Q: Which surface of the target does this nanobody cover? The target is a GCN5 family acetyltransferase from Cyanophyceae, possibly just one domain of it.

Target: MQLRQANIDDIDFILSQERRDEYATFITLWSRDEHNKNITNPDKRYFIIENESGQPSGYVILSGLQSLNRSIELTRIVVTKPGSGYGKRVLPILIKMIFDEYKAHRLWLDVFEHNQRARYVYQTCGFKEEGVLREAVKQGDNYSSLVIMSILESEYYTANT

Starting nanobody: QVQLQESGGGLVQAGGSLRLSCAASGSSFPLYALGWYRQAPGKEREFVAAINPGGNTRYADSVKGRFTISRDNAKNTVYLQMNSLKPEDTAVYYCAVLLEGPLLDVYWGQGTQVTVSS

In silico complex, binder last:
Amino acid sequence: MQLRQANIDDIDFILSQERRDEYATFITLWSRDEHNKNITNPDKRYFIIENESGQPSGYVILSGLQSLNRSIELTRIVVTKPGSGYGKRVLPILIKMIFDEYKAHRLWLDVFEHNQRARYVYQTCGFKEEGVLREAVKQGDNYSSLVIMSILESEYYTANT
Amino acid sequence: QVQLQESGGGLVQAGGSLRLSCAASGSSFPLYALGWYRQAPGKEREFVAAINPGGNTRYADSVKGRFTISRDNAKNTVYLQMNSLKPEDTAVYYCAVLLEGPLLDVYWGQGTQVTVSS
């Protein structure tokens, strides 16, 4: 399993993953034009997840590549086979690339407070919870909080020495 | 961690109906995006239906018009009403929490068997 940098020829695959029925009511769907714009944005980086056979198995979007604070956001991971464990297996590979190749100081994400399974997965990958955006997202008649999680450069290299 | 428990499966003749239920633990149920998936023998697990916290629904083309997903937040329960059942609907049906970004993924229940005889 590996990550390769995506190019504009990969947009059809990316759209096909996003337009699956299970995602259509839960995520902000970006148009082809929005993906074309974002994939050429120097602040963003798209990757294709490839299985051991070299077949596309999902994609990743990073943001903040131009941050003077060397702070990169994990914006999206989408896998072709949800619930297969591919997303969890990609995280260590992605984390290594972000610190070793992109020389990040900080890798961060937000996750819904109620999403206890994802918070656990991120914690097992070395993310630490650092704060809560209280009631930041309206969902139906309710409000959800977001937990901010991050890995620092020093924490990554200490754990891997 | 949310616990999911499906019920309501069984054997039914073609053209019949079943109602599946899924009870979820915890106080966060109104915030969950919930769905139903199914897996027939020798096939990959496939999407059936989903409902978000706002009550908006989505269906696979193969079940649209025959199946209805609904939720009762007071009972922490999501339902799948299955009408006009066909032999090709025979599968293990899984209740699911749909995990929203950055990782888009699915957390499954244990499953309940639905068998539709011709």

A: It covers strand residues such as the target's I77 and L109, along with helices and loops bearing F26, G83, R117 and Y122. The nanobody's CDR3 makes most of the contacts. Numbering is sequential along each chain, with no antibody scheme. All structures and outcomes here are computed predictions, not measurements.

Q: What does E to W at position 100 do?

A: This CDR3 glutamate rests against the target's F26 and F112. Predicted binding is about the same, so the starting design remains the current lead. W100 adds contact with target I27 and a backbone hydrogen bond to N115, but binder P102 and L104 lose their backbone bonds to target I77. Gains and losses may cancel.

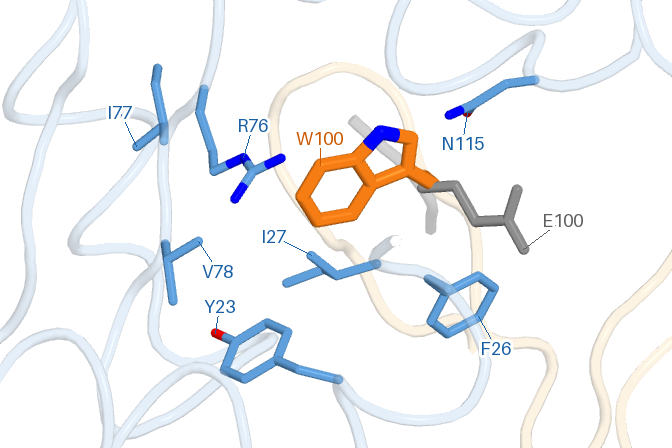
E to W at position 100, old side chain gray and new orange, with target residues including F26, I27, I77 and N115 in blue. Throughout, dashed lines are the polar contacts of just the one model drawn; some don't hold up in repeat predictions, and the text doesn't count them.

Q: How about L to Y at position 98, D to E at 105 and Y to E at 107?

A: L98 touches target F26, D105 hydrogen-bonds to the backbone of target G83, and Y107 lies against target R117. The mutant is predicted to bind more weakly and is dropped. No reliable pose emerges to show why.

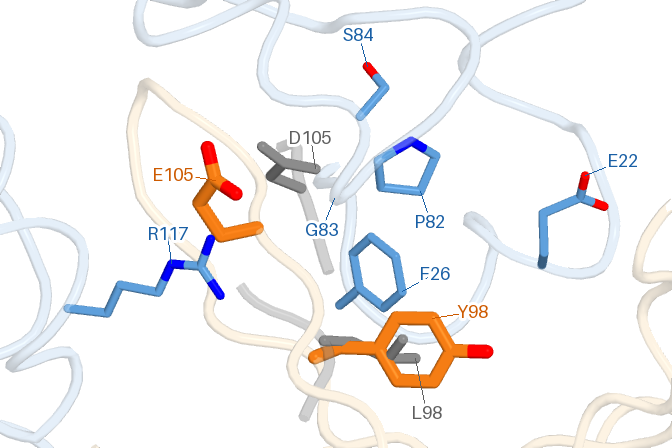
D to E at position 105 and L to Y at 98, with target F26, G83 and R117.

Q: And P to Y at position 53, R to H at 58 and E to V at 100?

A: In CDR2, P53 touches target Q139 and R58 forms a salt bridge with target D21, while E100 meets target F26 and F112. The prediction is level, and the current lead stays. Y53 also reaches target F26, H58 trades the salt bridge for a hydrogen bond, and V100 keeps its neighbours while adding a backbone bond to target N115.

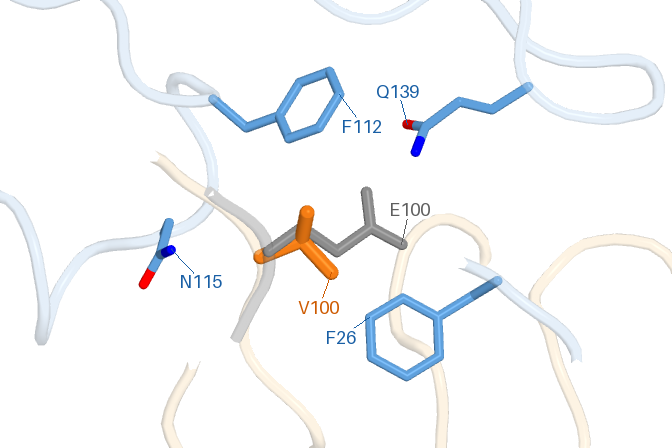
E to V at position 100, with target F26, F112, N115 and Q139.

Q: What about G to L at position 101, L to I at 103 and D to I at 105?

A: G101 grazes target D110 and V111, L103 contacts target I77, G87 and Y122, and D105 bonds to target G83. This mutant comes out behind in the prediction and is set aside. Its placement is uncertain, and no single mutation can be blamed.

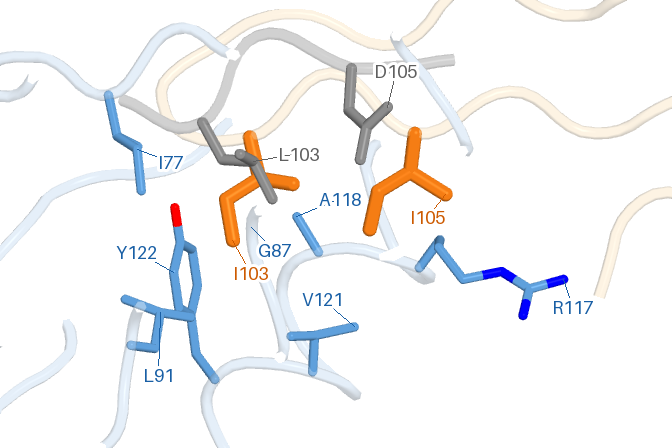
L to I at position 103 and D to I at 105, with target I77, G87, R117 and Y122.

Q: What happens with P to M at position 102, L to F at 103 and L to F at 104?

A: P102 sits against target L74, L109 and Y122, L103 against target I77 and G87, and L104 against target Y23, I27 and V78. The result is a predicted loss, so none is kept. There is no dependable pose, but three larger side chains may crowd this stretch.

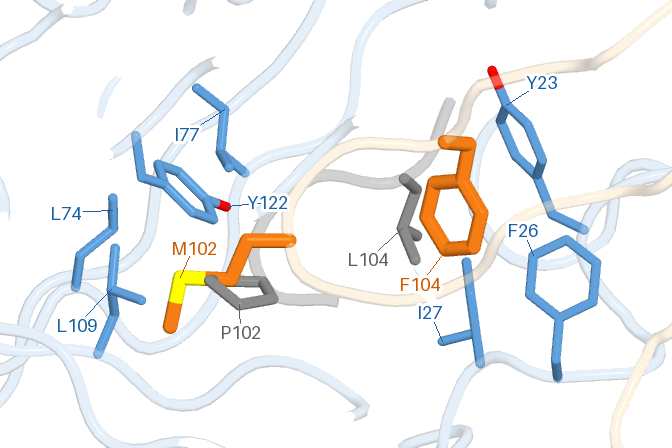
P to M at position 102 and L to F at 104, with target Y23, L74, I77 and Y122.

Q: And L to I at position 104 alone?

A: Besides touching target Y23, I27 and V78, L104 pairs its backbone with that of target I77. The mutant is predicted to bind more tightly and becomes the current lead. I104 retains all of this and adds target F26. Branching nearer the backbone probably fits this hydrophobic patch better.

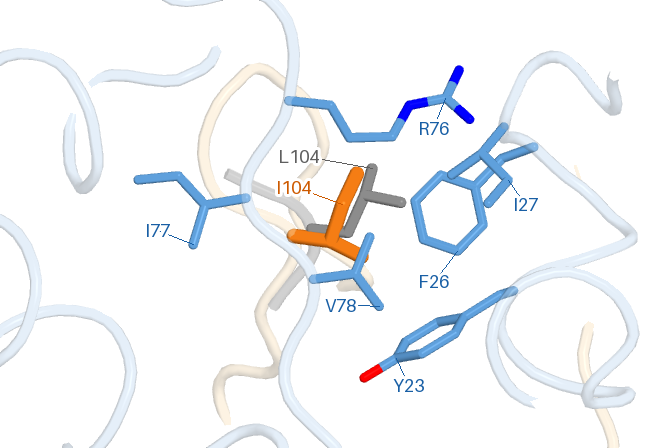
L to I at position 104, with target Y23, F26, I27, I77 and V78.

Q: How does S to G at position 28 fare with E to F at 100 and V to A at 106?

A: S28 in CDR1 touches target H114, E100 meets target F26, F112 and N115, and V106 lies on target P82. The mutant scores far below the current lead and is discarded. Without a trustworthy pose, the cause stays open.

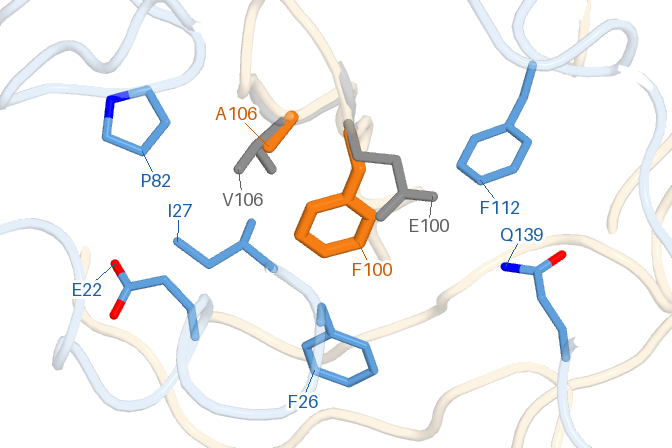
E to F at position 100 and V to A at 106, with target F26, P82 and F112.

Q: What about I to T at position 104?

A: I104 sits among target Y23, F26, I27 and V78. Threonine is predicted to impair binding, so isoleucine stays. T104 gains a hydrogen bond to the backbone of target I77 but loses Y23 and V78. A polar bond apparently cannot replace that hydrophobic contact.

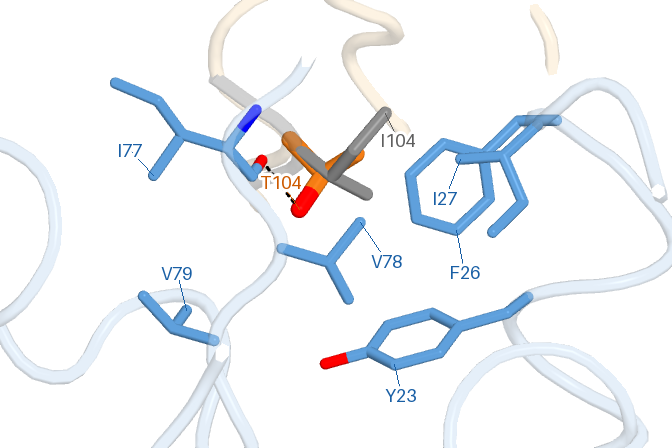
I to T at position 104, with target Y23, F26, I77 and V78.

Q: And Y to H at position 59, L to F at 98 and Y to W at 107?

A: Y59 only brushes target D21, L98 touches target F26, and Y107 meets target R117. Predicted binding hardly moves, leaving the current lead in place. F98 adds target E22 while the other two keep their partners, which seems too little to matter.

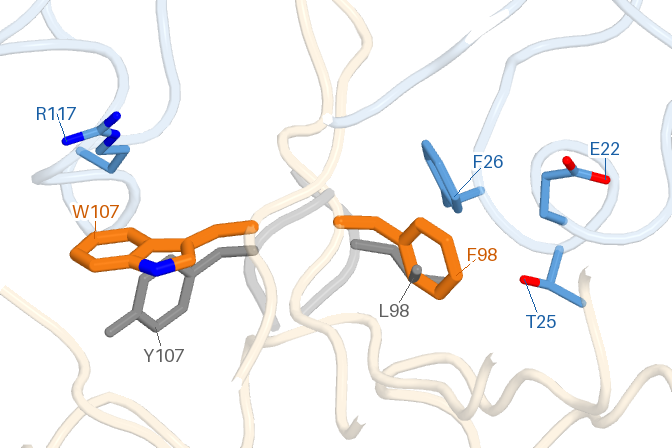
L to F at position 98 and Y to W at 107, with target E22, F26 and R117.

Q: What does G to S at position 101 do?

A: G101 makes only glancing contact with target D110, V111, N115 and Y122. Serine brings a large predicted loss, so glycine stays. The mutant cannot be placed reliably. The loop may need a backbone shape that glycine allows, or lack room for a side chain.

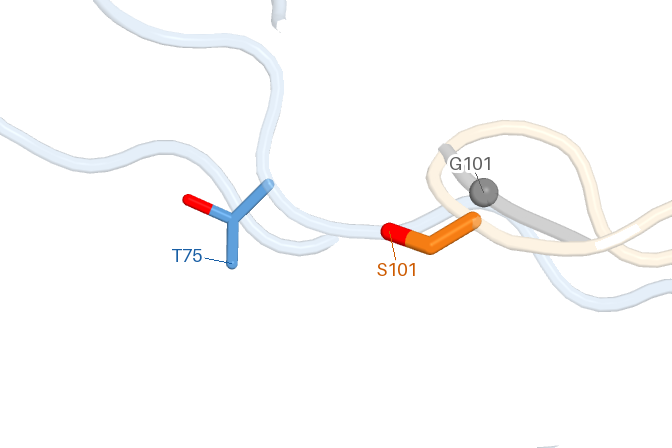
G to S at position 101, with target T75.

Q: And D to L at position 105?

A: D105 hydrogen-bonds to the backbone of target G83. This mutant is predicted to bind far more weakly and is dropped. Its pose is unresolved, but a leucine side chain cannot make that bond, which may explain the loss.

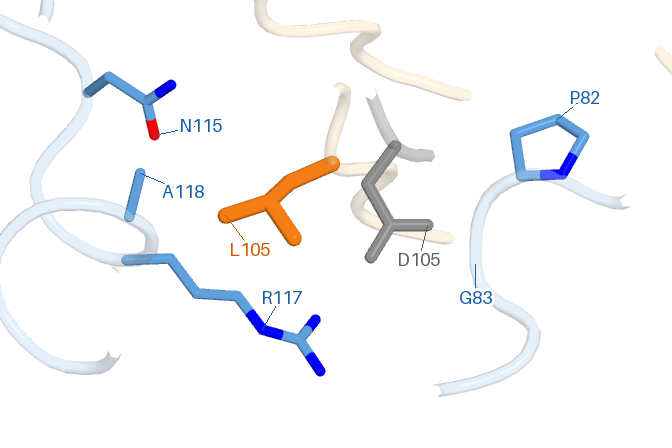
D to L at position 105, with target P82, G83 and R117.

Q: How about P to Y at position 30?

A: P30, in CDR1, skims target N142. The prediction is essentially unchanged, and proline stays. Y30 settles against N142 and binder Y32 bonds to the backbone of target H114, but binder L31 loses N142, suggesting an even trade.

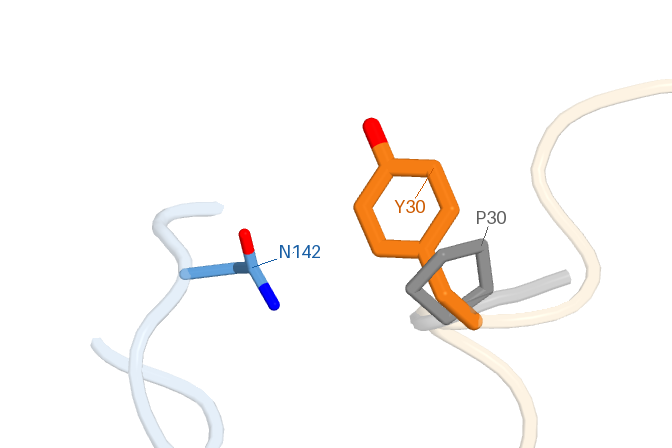
P to Y at position 30, with target N142.

Q: What of G to V at position 54, V to D at 106 and Y to L at 107?

A: G54 grazes target G140, V106 touches target P82, and Y107 lies along target R117. The mutant comes out far behind in the prediction and is not kept. No pose is dependable, though a charge beside the nonpolar P82 could contribute.

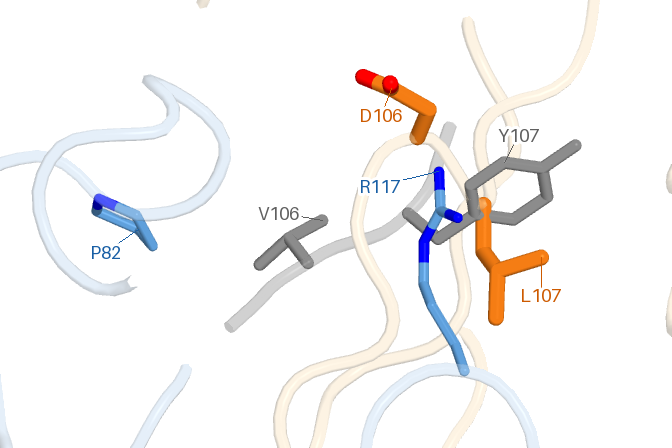
V to D at position 106 and Y to L at 107, overlaid on the earlier design's pose, with target P82 and R117.

Q: And S to G at position 28, E to R at 100 and I to P at 104?

A: S28 touches target H114, E100 meets target F26 and F112, and I104 pairs with the backbone of target I77. Together they are predicted to impair binding severely, so the current lead stands. The pose is uncertain, but proline lacks a backbone NH and might disrupt that pairing.

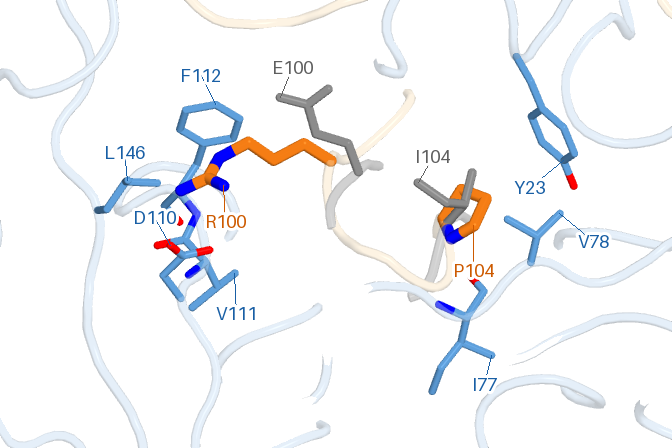
I to P at position 104 and E to R at 100, overlaid on the earlier design's pose, with target Y23, I77 and F112.

Q: What about L to M at position 99, P to S at 102 and D to L at 105?

A: L99 contacts target N115 and R117, P102 sits against target L74, L109 and Y122, and D105 bonds to target G83. The predicted loss is large, and nothing carries forward. No clear pose emerges. Leucine at 105 does similar harm alone, so the other two cannot be judged.

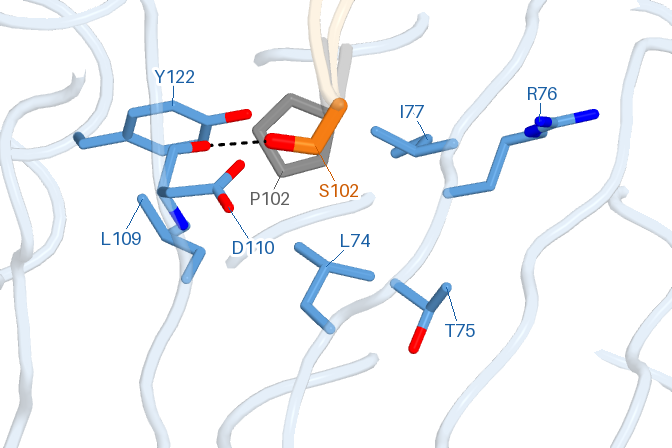
P to S at position 102, with target L74, I77, L109 and Y122.

Q: And L to V at position 31, L to Y at 103 and D to G at 105?

A: L31 touches target H114 and N142, L103 meets target I77, G87 and Y122, and D105 holds target G83. This mutant scores far below the current lead and is dropped. It has no reliable placement, though removing the aspartate is a plausible contributor.

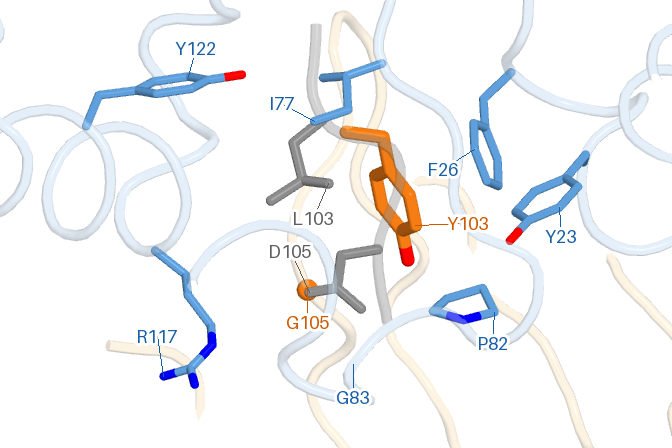
L to Y at position 103 and D to G at 105, with target I77, G83 and Y122.

Q: How about L to F at position 98, L to D at 99 and E to Q at 100?

A: L98 touches target F26, L99 target N115 and R117, and E100 target F26 and F112, with a backbone bond to N115. The set gives a predicted gain and becomes the current lead. F98 adds target E22, D99 makes only faint contact, and Q100 hydrogen-bonds to target Q139 instead of N115. Binder L103 also reaches target K88. Moving the negative charge away from aromatic rings and toward target R117 may help, but no mutation is isolated.

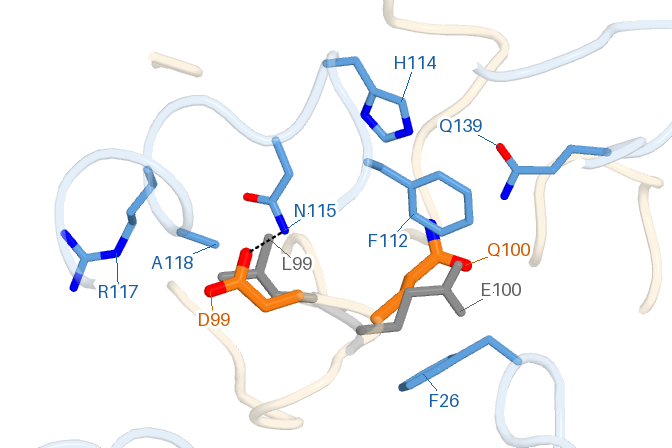
E to Q at position 100 and L to D at 99, with target F26, F112, N115, R117 and Q139.

Q: And Y to I at position 32, A to S at 33 and R to K at 58?

A: Y32 rests on target H114 and A33 on target F26, while R58 touches target A24 and T25 and forms a salt bridge with D21. The mutant is predicted to improve binding and becomes the current lead. I32 and S33 scarcely reach their partners, and K58 keeps the salt bridge but loses T25. Elsewhere, binder Q1 gains target R117 and binder I104 gains target R76. These contacts do not clearly explain the gain.

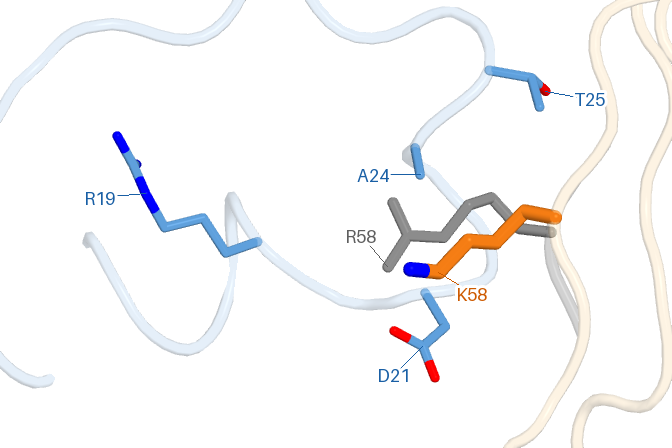
R to K at position 58, with target R19, D21, A24 and T25.

Q: Which design is best overall?

A: The current lead, carrying I32, S33, K58, F98, D99, Q100 and I104. It is predicted to bind far more tightly than the start, with moderate confidence in the modelled interface.

Its sequence: QVQLQESGGGLVQAGGSLRLSCAASGSSFPLISLGWYRQAPGKEREFVAAINPGGNTKYADSVKGRFTISRDNAKNTVYLQMNSLKPEDTAVYYCAVFDQGPLIDVYWGQGTQVTVSS

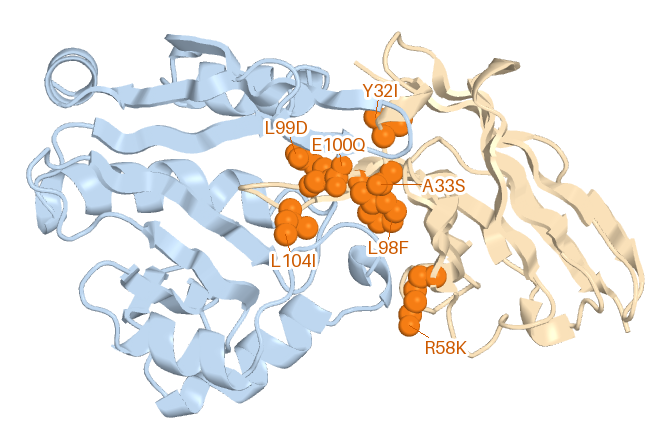
The whole final complex, target pale blue and binder pale orange, with side chains that differ from the start as orange spheres.

Q: What does this target want from a binder?

A: The predictions favor a CDR3 whose positions 102 and 104 pair with the backbone of target I77. Hydrophobic side chains carry that stretch: proline at 102 against target L74, L109 and Y122, leucine at 103 against target I77 and G87, and isoleucine at 104 among target Y23, F26, I27 and V78. Single mutations support that isoleucine, glycine at 101, and aspartate at 105 for its bond to target G83.

With less certainty, since they change in groups, the predictions favor phenylalanine at 98 and glutamine at 100 beside target F26, aspartate at 99, which bonds to target N115 in the final model, and a residue at 58 that can pair with target D21. Positions 30 and 100 tolerate some variety. They argue against adding a side chain at 101, making 104 polar, replacing the aspartate at 105, or enlarging 102 through 104 all at once.